Researcher: The target is a group II intron maturase-specific domain-containing protein from Paenibacillus: MSLPREKVKKQSKMNIYAYPKDKSIQSFMDTIRTRTHRRIPLTVFELIDSINPVIRGWGNYFRKAHVRKLFNRLQRWIIRRIWSHRFKRWRNTGWKKLPESILYSKYKLVNLLSLIPDLNLWTAPRG

The starting design is a 67-residue minibinder: QTLEEKVDELYDITFDAIFEFADKNGDEKGDELDEKMYEAFDKIMAILLGMTFEEYLEKLEKEDEEQ

The predicted pose of the binder on its target:
């Protein structure tokens, strides 16, 4: 991965491919933070159902900008909040007990990275 | 403000700090910091609860089994 994927920016002038402003990122994080607080009385299924629309909506709006690094960081941050809620602590044993693959496959967590138009170049040629 | 409420605030501060660190220094270094912070917090928590780190880890494993 030696070059950033820059070619989308030019052709989307009318689509406004602007990178999310700090206020937008903070508003997104505030919404996720509120819905993933450690003591919210929801199951993991219910919690993920509550945040998936937010992740999908915000992610789809910005997915054409140069956001791969940002989306990866945000996705990791979201997963750690889910672990914090599930295990009622700031400890990270979630990667052993509730790995990311299970969050995506069983709990249907939306992956911000999967919304990016060029992601499939990485995932298609493995077989 | 209870100890648990203070810990919630520290957790949020730490997640945000790791996010900002990775933004400035790259995801690989962010992952390294993340791993170190998990261990550090577990050690701090053990001290606050008056137990050894090993006892704290065992406590967490028991709590995980109740699920």
């Amino acid at each position: 991965m030696s070059l950033p994927r820059e070619k989308v920016k030019k052709q989307s002038k009318m689509n406004i491919y602007a990178y999310p402003k700090d206020k937008s990122i903070q508003s997104f994080m505030d919404t996720i933070r509120t819905r993933t607080h450690r003591r919210i009385p929801l199951t993991v299924f219910e919690l993920i159902d509550s945040i998936n629309p937010v992740i999908r909506g915000w992610g789809n709006y910005f997915r054409k900008a140069h956001v791969r690094k940002l989306f990866n960081r945000l996705q990791r941050w979201i997963i750690r909040r889910i672990w914090s809620h599930r295990f009622k602590r700031w400890r990270n044993t979630g990667w052993k007990k509730l790995p990311e693959s299970i969050l995506y496959s069983k709990y249907k967590l939306v992956n911000l990275l999967s919304l990016i138009p060029d992601l499939n170049l990485w995932t298609a040629p493995r077989g | 403000q209870t100890l648990e409420e203070k810990v919630d605030e520290l957790y949020d501060i730490t997640f945000d700090a790791i996010f900002e660190f990775a933004d400035k220094n790259g995801d690989e270094k962010g992952d390294e910091l993340d791993e170190k912070m998990y261990e550090a917090f577990d050690k701090i928590m053990a001290i606050l609860l008056g137990m050894t780190f090993e006892e704290y880890l065992e406590k967490l494993e028991k709590e995980d089994e109740e699920q």

How does it sit on the target?

Modeller: Its three helices find no reliable placement. Every structure and binding effect discussed here is computed, not measured.

Researcher: The first trial puts valine in place of the binder's Phe19, phenylalanine in place of Tyr38 and tryptophan in place of Leu60, one per helix. Is predicted binding increased, decreased or unchanged?

Modeller: Decreased. Neither design docks convincingly, so contacts cannot explain why. The start remains the parent, the best design so far, on which each trial builds.

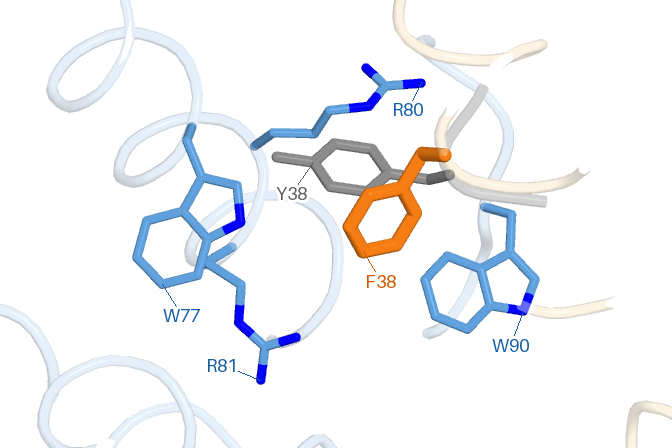
Phenylalanine in place of Tyr38 near target Trp77, Arg80 and Trp90, with the old side chain gray, the new orange and target residues blue. Dashes in these pictures mark polar contacts in a single prediction; the description keeps to bonds found in a majority of the models.

Researcher: Take tryptophan in place of Glu20, in helix 1 of that unplaced parent. Is modelled binding stronger or weaker?

Modeller: Far stronger, and this becomes the parent. Trp20 lies against target Asp22, Ile25 and Gln26, hydrogen bonding to the glutamine. The broad ring probably provides an anchor where glutamate offered little packing and a charge unsuited to the target's aspartate.

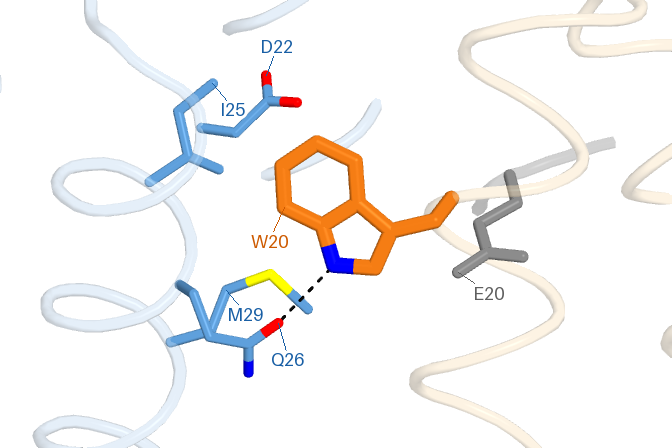
Tryptophan in place of Glu20, with target Asp22, Ile25, Gln26 and Met29.

Researcher: Next come methionine in place of Phe19, which nestles among target Ile25, Met29, Arg73 and Leu74, and serine in place of Asp23, which pairs with target Arg73 near the like-charged Asp22. Suppose I claim this binds better.

Modeller: I disagree; it is predicted to bind worse. The binder shifts, Met19 touches target Leu70 instead of Met29, and Ser23 makes no salt bridge. Losing either the ring or the charge could be responsible.

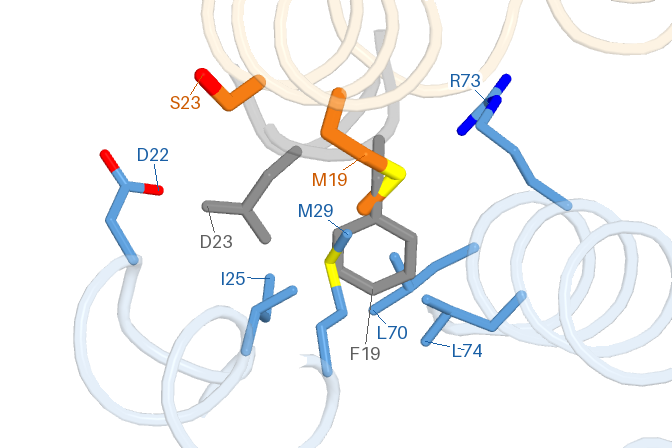
Methionine in place of Phe19 and serine in place of Asp23, with target Asp22, Ile25, Leu70 and Arg73.

Researcher: Binder Asp16, in helix 1, hydrogen bonds to target Gln26 and pairs with Arg33, though close to the target's Asp30. Does proline in its place improve recognition?

Modeller: No, predicted recognition worsens greatly. Pro16 holds no lasting contact and the binder moves. Proline removes the polar links and probably distorts the helix too.

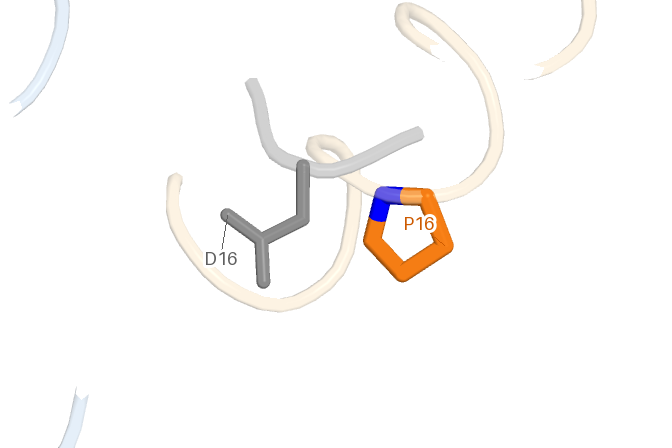
Proline in place of Asp16, with no target residue near enough to draw.

Researcher: Consider asparagine in place of Asp8, which pairs with target Arg38 and Arg39, and glutamate in place of both Asp23 and Asp27, partners of target Arg73. Does that make a better binder?

Modeller: No, a worse one, by prediction. Both glutamates keep their partner, and Glu27 adds target Arg76. Asn8 hydrogen bonds with target Arg38 and Trp90 but forms no salt bridges, a plausible cost that this trial cannot isolate.

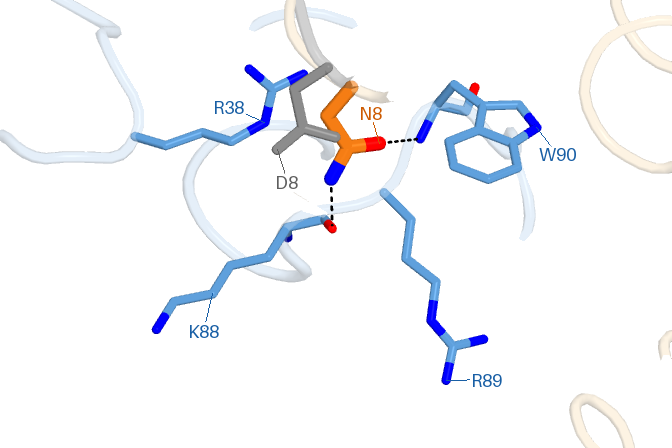
Asparagine in place of Asp8, with target Arg38 and Trp90.

Researcher: Now arginine in place of Tyr11, which rests on target Trp90; leucine in place of Phe19, at the hydrophobic patch around target Ile25; and lysine in place of Glu65, which grazes target Lys97. How would you classify the effect?

Modeller: Predicted binding is greatly decreased, and reliable docking disappears. Two aromatic contacts go while positive charge is added against an arginine-rich surface; either might be to blame.

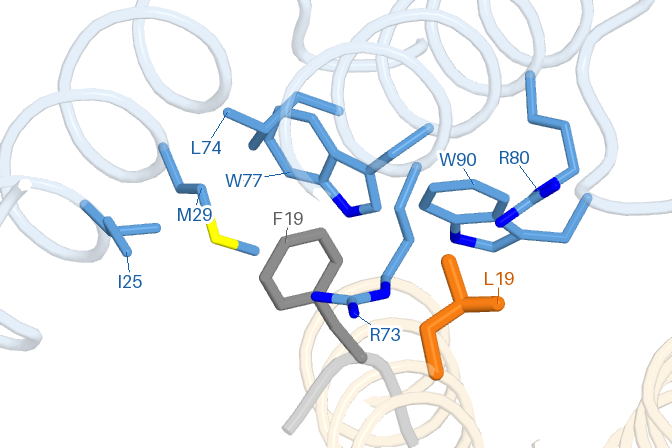
Leucine in place of Phe19, overlaid on the parent's pose beside target Ile25, Met29, Arg73 and Leu74.

Researcher: At that same patch, what about alanine in place of Phe19 alone: stronger or weaker?

Modeller: Far weaker in the model. Ala19 only brushes target Arg73, and the binder repositions. This isolates the phenylalanine, whose ring apparently fills space that a methyl group cannot.

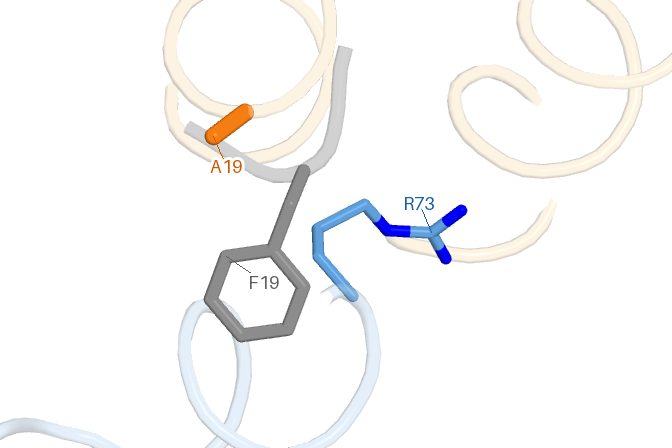
Alanine in place of Phe19, with target Arg73.

Researcher: I claim that phenylalanine in place of Asp16, the partner of target Gln26 and Arg33, gives a better binder. Do you agree?

Modeller: No, computed binding is much worse. The ring packs against target Gln26 and Met29, but the pose changes and aspartate's hydrogen bond and salt bridge are gone. Packing seems a poor exchange for them.

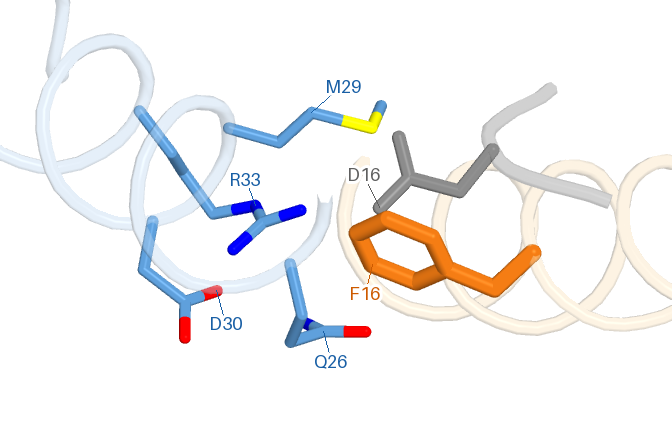
Phenylalanine in place of Asp16, with target Gln26, Met29, Asp30 and Arg33.

Researcher: Helix 2 takes glutamine in place of Asp34, which pairs with target Arg80, and aspartate in place of Tyr38, which lies along target Trp90, Arg91 and Asn92. Helix 3 takes valine in place of Leu60, against target Arg89 and Arg91. Does recognition improve?

Modeller: Yes, predicted recognition improves, and all three enter the parent. Asp38 takes over the salt bridge to target Arg80, Gln34 leans on that arginine, and Val60 keeps leucine's neighbours. The acid may be better positioned at 38, though no substitution earns the credit alone.

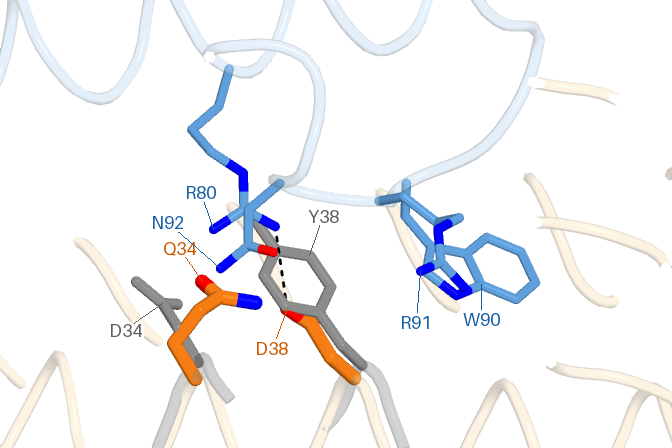
Aspartate in place of Tyr38 and glutamine in place of Asp34, with target Arg80, Trp90, Arg91 and Asn92.

Researcher: Try glutamate in place of Trp20, now covering target Asp22, Ile25, Gln26 and Met29, with methionine in place of Gln34 and leucine in place of Val60, at those arginine contacts. Is this a better binder?

Modeller: No, it is expected to be worse. In a shifted pose, Glu20 scarcely reaches target Arg73, Met34 meets target Trp90 and Leu60 meets target Lys88. Losing tryptophan is the likeliest cause, given its earlier effect alone.

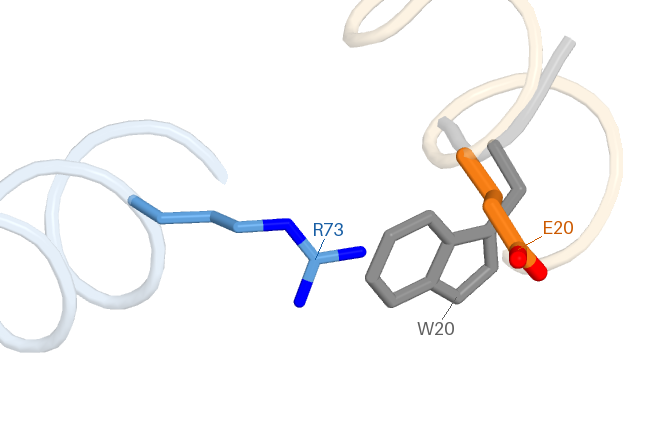
Glutamate in place of Trp20, with target Arg73.

Researcher: Classify this combination: isoleucine in place of Lys6, which has no stable contact; aspartate in place of Trp20, on its patch around target Gln26; and histidine in place of Asp38, partner of target Arg80.

Modeller: Modelled binding is sharply decreased. The binder shifts, and neither Ile6 nor Asp20 engages the target. His38 touches target Trp90 and Arg91 without the former salt bridge. Removing that bridge and the tryptophan may both matter.

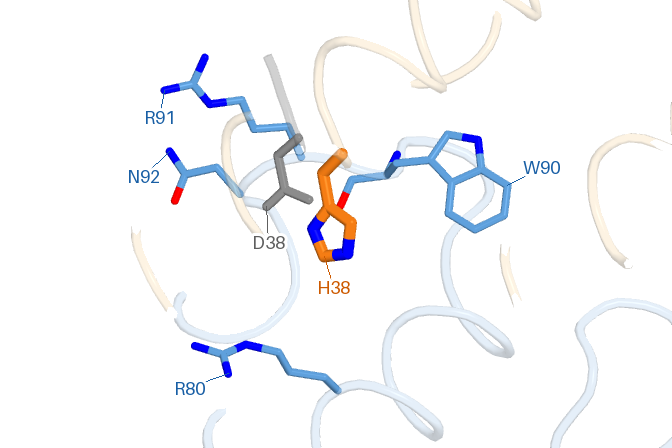
Histidine in place of Asp38, with target Arg80, Trp90 and Arg91.

Researcher: Next are leucine in place of Asp8, paired with target Arg38; glutamine in place of Ala22, just reaching target Arg73; and glutamate in place of Asp64, whose backbone bonds to target Lys97. Stronger or weaker?

Modeller: Much weaker, as predicted. Leu8 contacts target Arg38, Lys88 and Trp90, Gln22 rests on target Arg73, and Glu64 keeps the backbone bond. As with asparagine, position 8's lost charge is a suspect, but is not isolated.

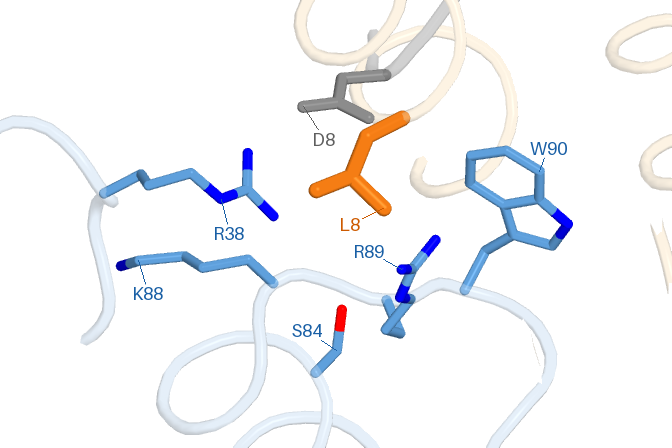
Leucine in place of Asp8, with target Arg38, Lys88 and Trp90.

Researcher: Binder Leu49, in helix 2, has no persistent target contact. Would you agree that asparagine in its place binds better?

Modeller: I disagree; the prediction is about equal, so the parent stays. Asparagine also finds no partner, which probably explains the indifference.

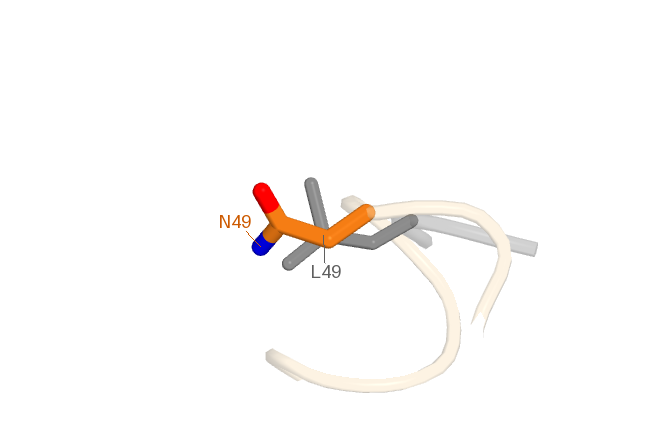
Asparagine in place of Leu49, with no target residue within drawing range.

Researcher: Take tyrosine in place of Asp16 and tryptophan in place of Asp23, partners of target Arg33 and Arg73 respectively, plus valine in place of Asp42, hydrogen bonded to target Trp90. Is recognition improved?

Modeller: No, computed recognition worsens. Tyr16 lies against target Met29 and Arg33, Trp23 meets target Lys69 and Leu70, and Val42 skims target Trp90 and Arg91. The new packing apparently fails to repay three lost acids.

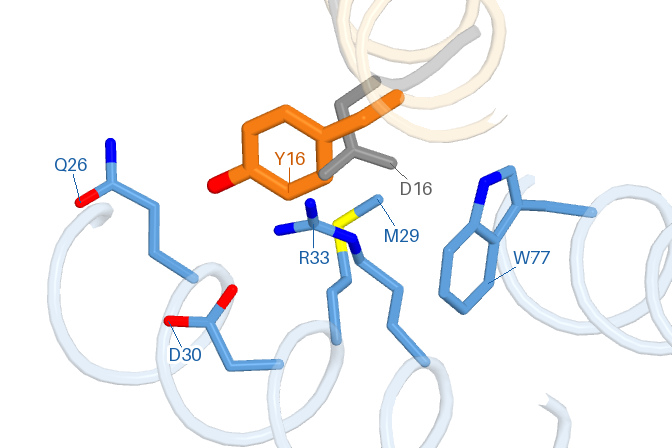
Tyrosine in place of Asp16, with target Met29 and Arg33.

Researcher: In helix 2, do glutamate in place of Asp31, paired with target Arg76, and isoleucine in place of Met45, touching target Trp90, make a better binder?

Modeller: No, predicted binding is about the same, and neither is kept. Both positions lose steady contact, suggesting those interactions are dispensable or offset elsewhere, perhaps by binder Glu5 newly pairing with target Arg39.

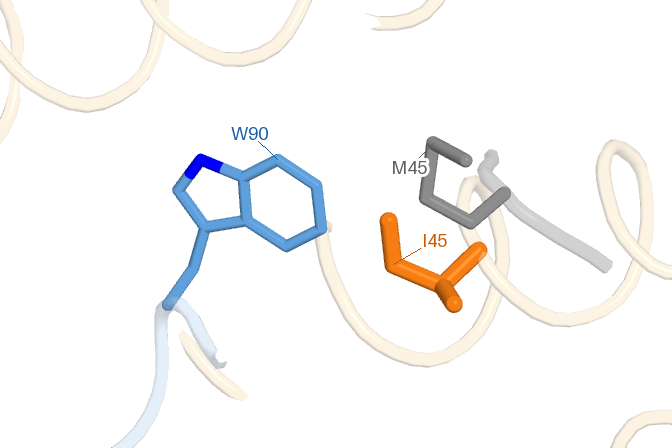
Isoleucine in place of Met45, with target Trp90.

Researcher: And glutamate in place of Asp31 alone, at that bridge to target Arg76: increased, decreased or unchanged?

Modeller: Essentially unchanged in the model, so the parent stands. Glu31 reaches both target Arg76 and Arg80, but binder Tyr11 loses its hydrogen bond to the latter, and binder Asp12 its bridge to target Arg38. These may cancel out.

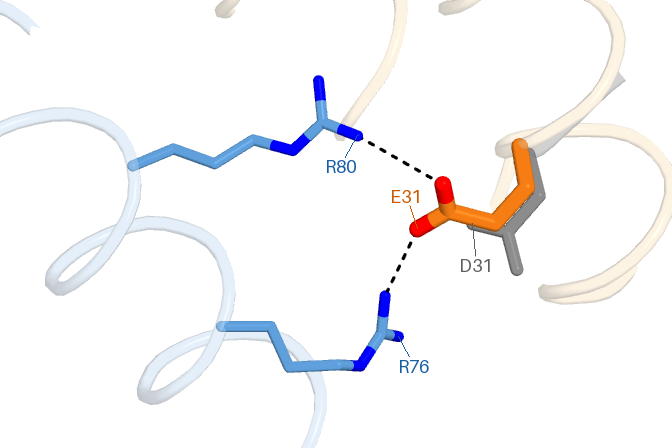
Glutamate in place of Asp31, with target Arg76 and Arg80.

Researcher: Now leucine in place of Phe19, whose patch here includes target Trp77, and lysine in place of Gln34, against target Arg80. Stronger or weaker?

Modeller: Far weaker by prediction, with no dependable placement. That fits a need for the ring at 19, although repulsion between lysine and the target's arginines could contribute.

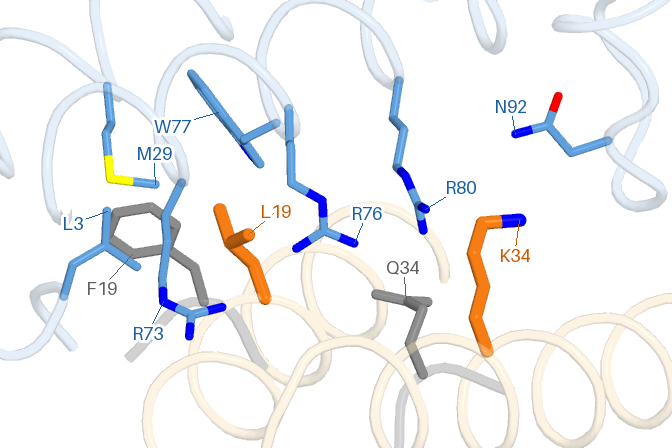
Leucine in place of Phe19 and lysine in place of Gln34, with target Met29, Arg73, Trp77 and Arg80.

Researcher: Helix 2 takes leucine in place of Gln34, against target Arg80, and glycine in place of Phe41, against target Trp90. I claim this binds better.

Modeller: I agree, it is predicted to, and both enter the parent. Yet Leu34 and Gly41 hardly touch those partners, so their own contacts do not explain it. Binder Leu10 now reaches target Trp90 and binder Tyr11 meets target Ser84, perhaps reflecting a better fit nearby.

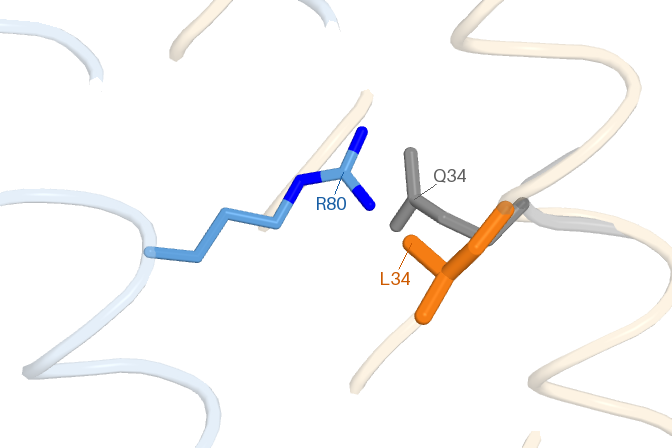
Leucine in place of Gln34, with target Arg80.

Researcher: Does arginine in place of Ile13, a helix 1 residue without steady target contact, improve recognition?

Modeller: No, modelled recognition worsens greatly. Arg13 finds no partner either, so any explanation is indirect. Binder Leu10 and Tyr11 lose their new contacts; arginine may disturb the binder's own packing or add unwelcome positive charge.

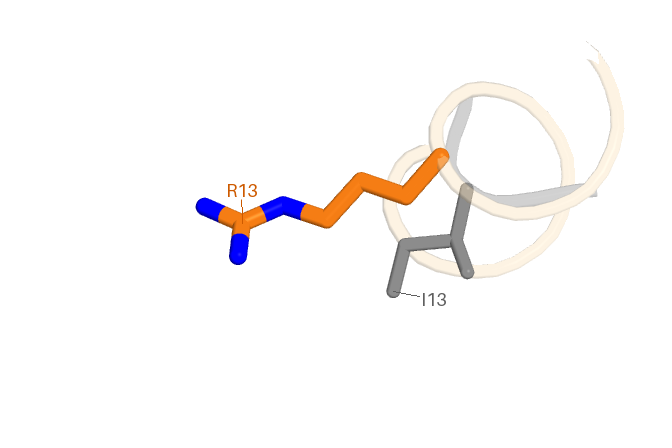
Arginine in place of Ile13, with no target residue close enough to show.

Researcher: Which design is best overall?

Modeller: The one carrying Trp20, Leu34, Asp38, Gly41 and Val60. It has a confidently modelled interface and is predicted to bind far better than the start: QTLEEKVDELYDITFDAIFWFADKNGDEKGDELLEKMDEAGDKIMAILLGMTFEEYLEKVEKEDEEQ

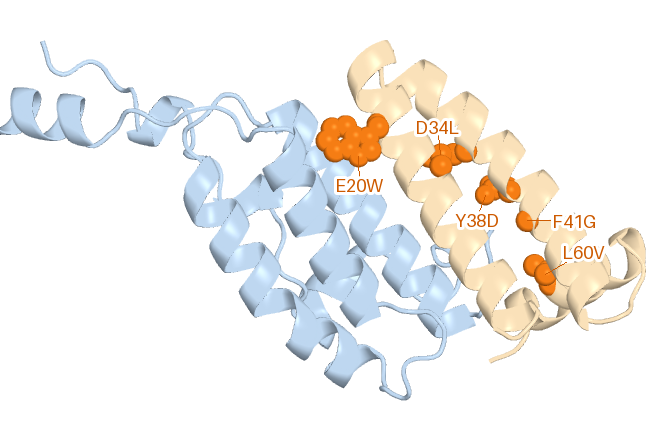
The final complex, with the target pale blue, the binder pale orange and side chains that differ from the start as orange spheres.

Researcher: What does this target want from a binder?

Modeller: The predictions favor an aromatic core on helix 1: Phe19 against target Ile25, Met29, Arg73, Leu74 and Trp77, and Trp20 packing alongside while hydrogen bonding to target Gln26. They also favor Asp16, linked to target Gln26, Arg33 and Trp77. Single substitutions support all three choices.

Around that core, they favor acids facing arginines: Asp8 at target Arg38 and Arg39, Asp23 and Asp27 at target Arg73, and Asp38 at target Arg80, though this evidence comes from combined substitutions. Binder Val7, Leu10, Tyr11 and nonpolar residues of helix 2 surround target Trp90, while positions 31, 45 and 49 tolerate the changes tried.

The predictions argue against giving up the rings at 19 and 20, putting proline or an aromatic at 16, and introducing arginine at 13. More tentatively, they disfavor neutralizing Asp8 or adding positive charge against this already basic target.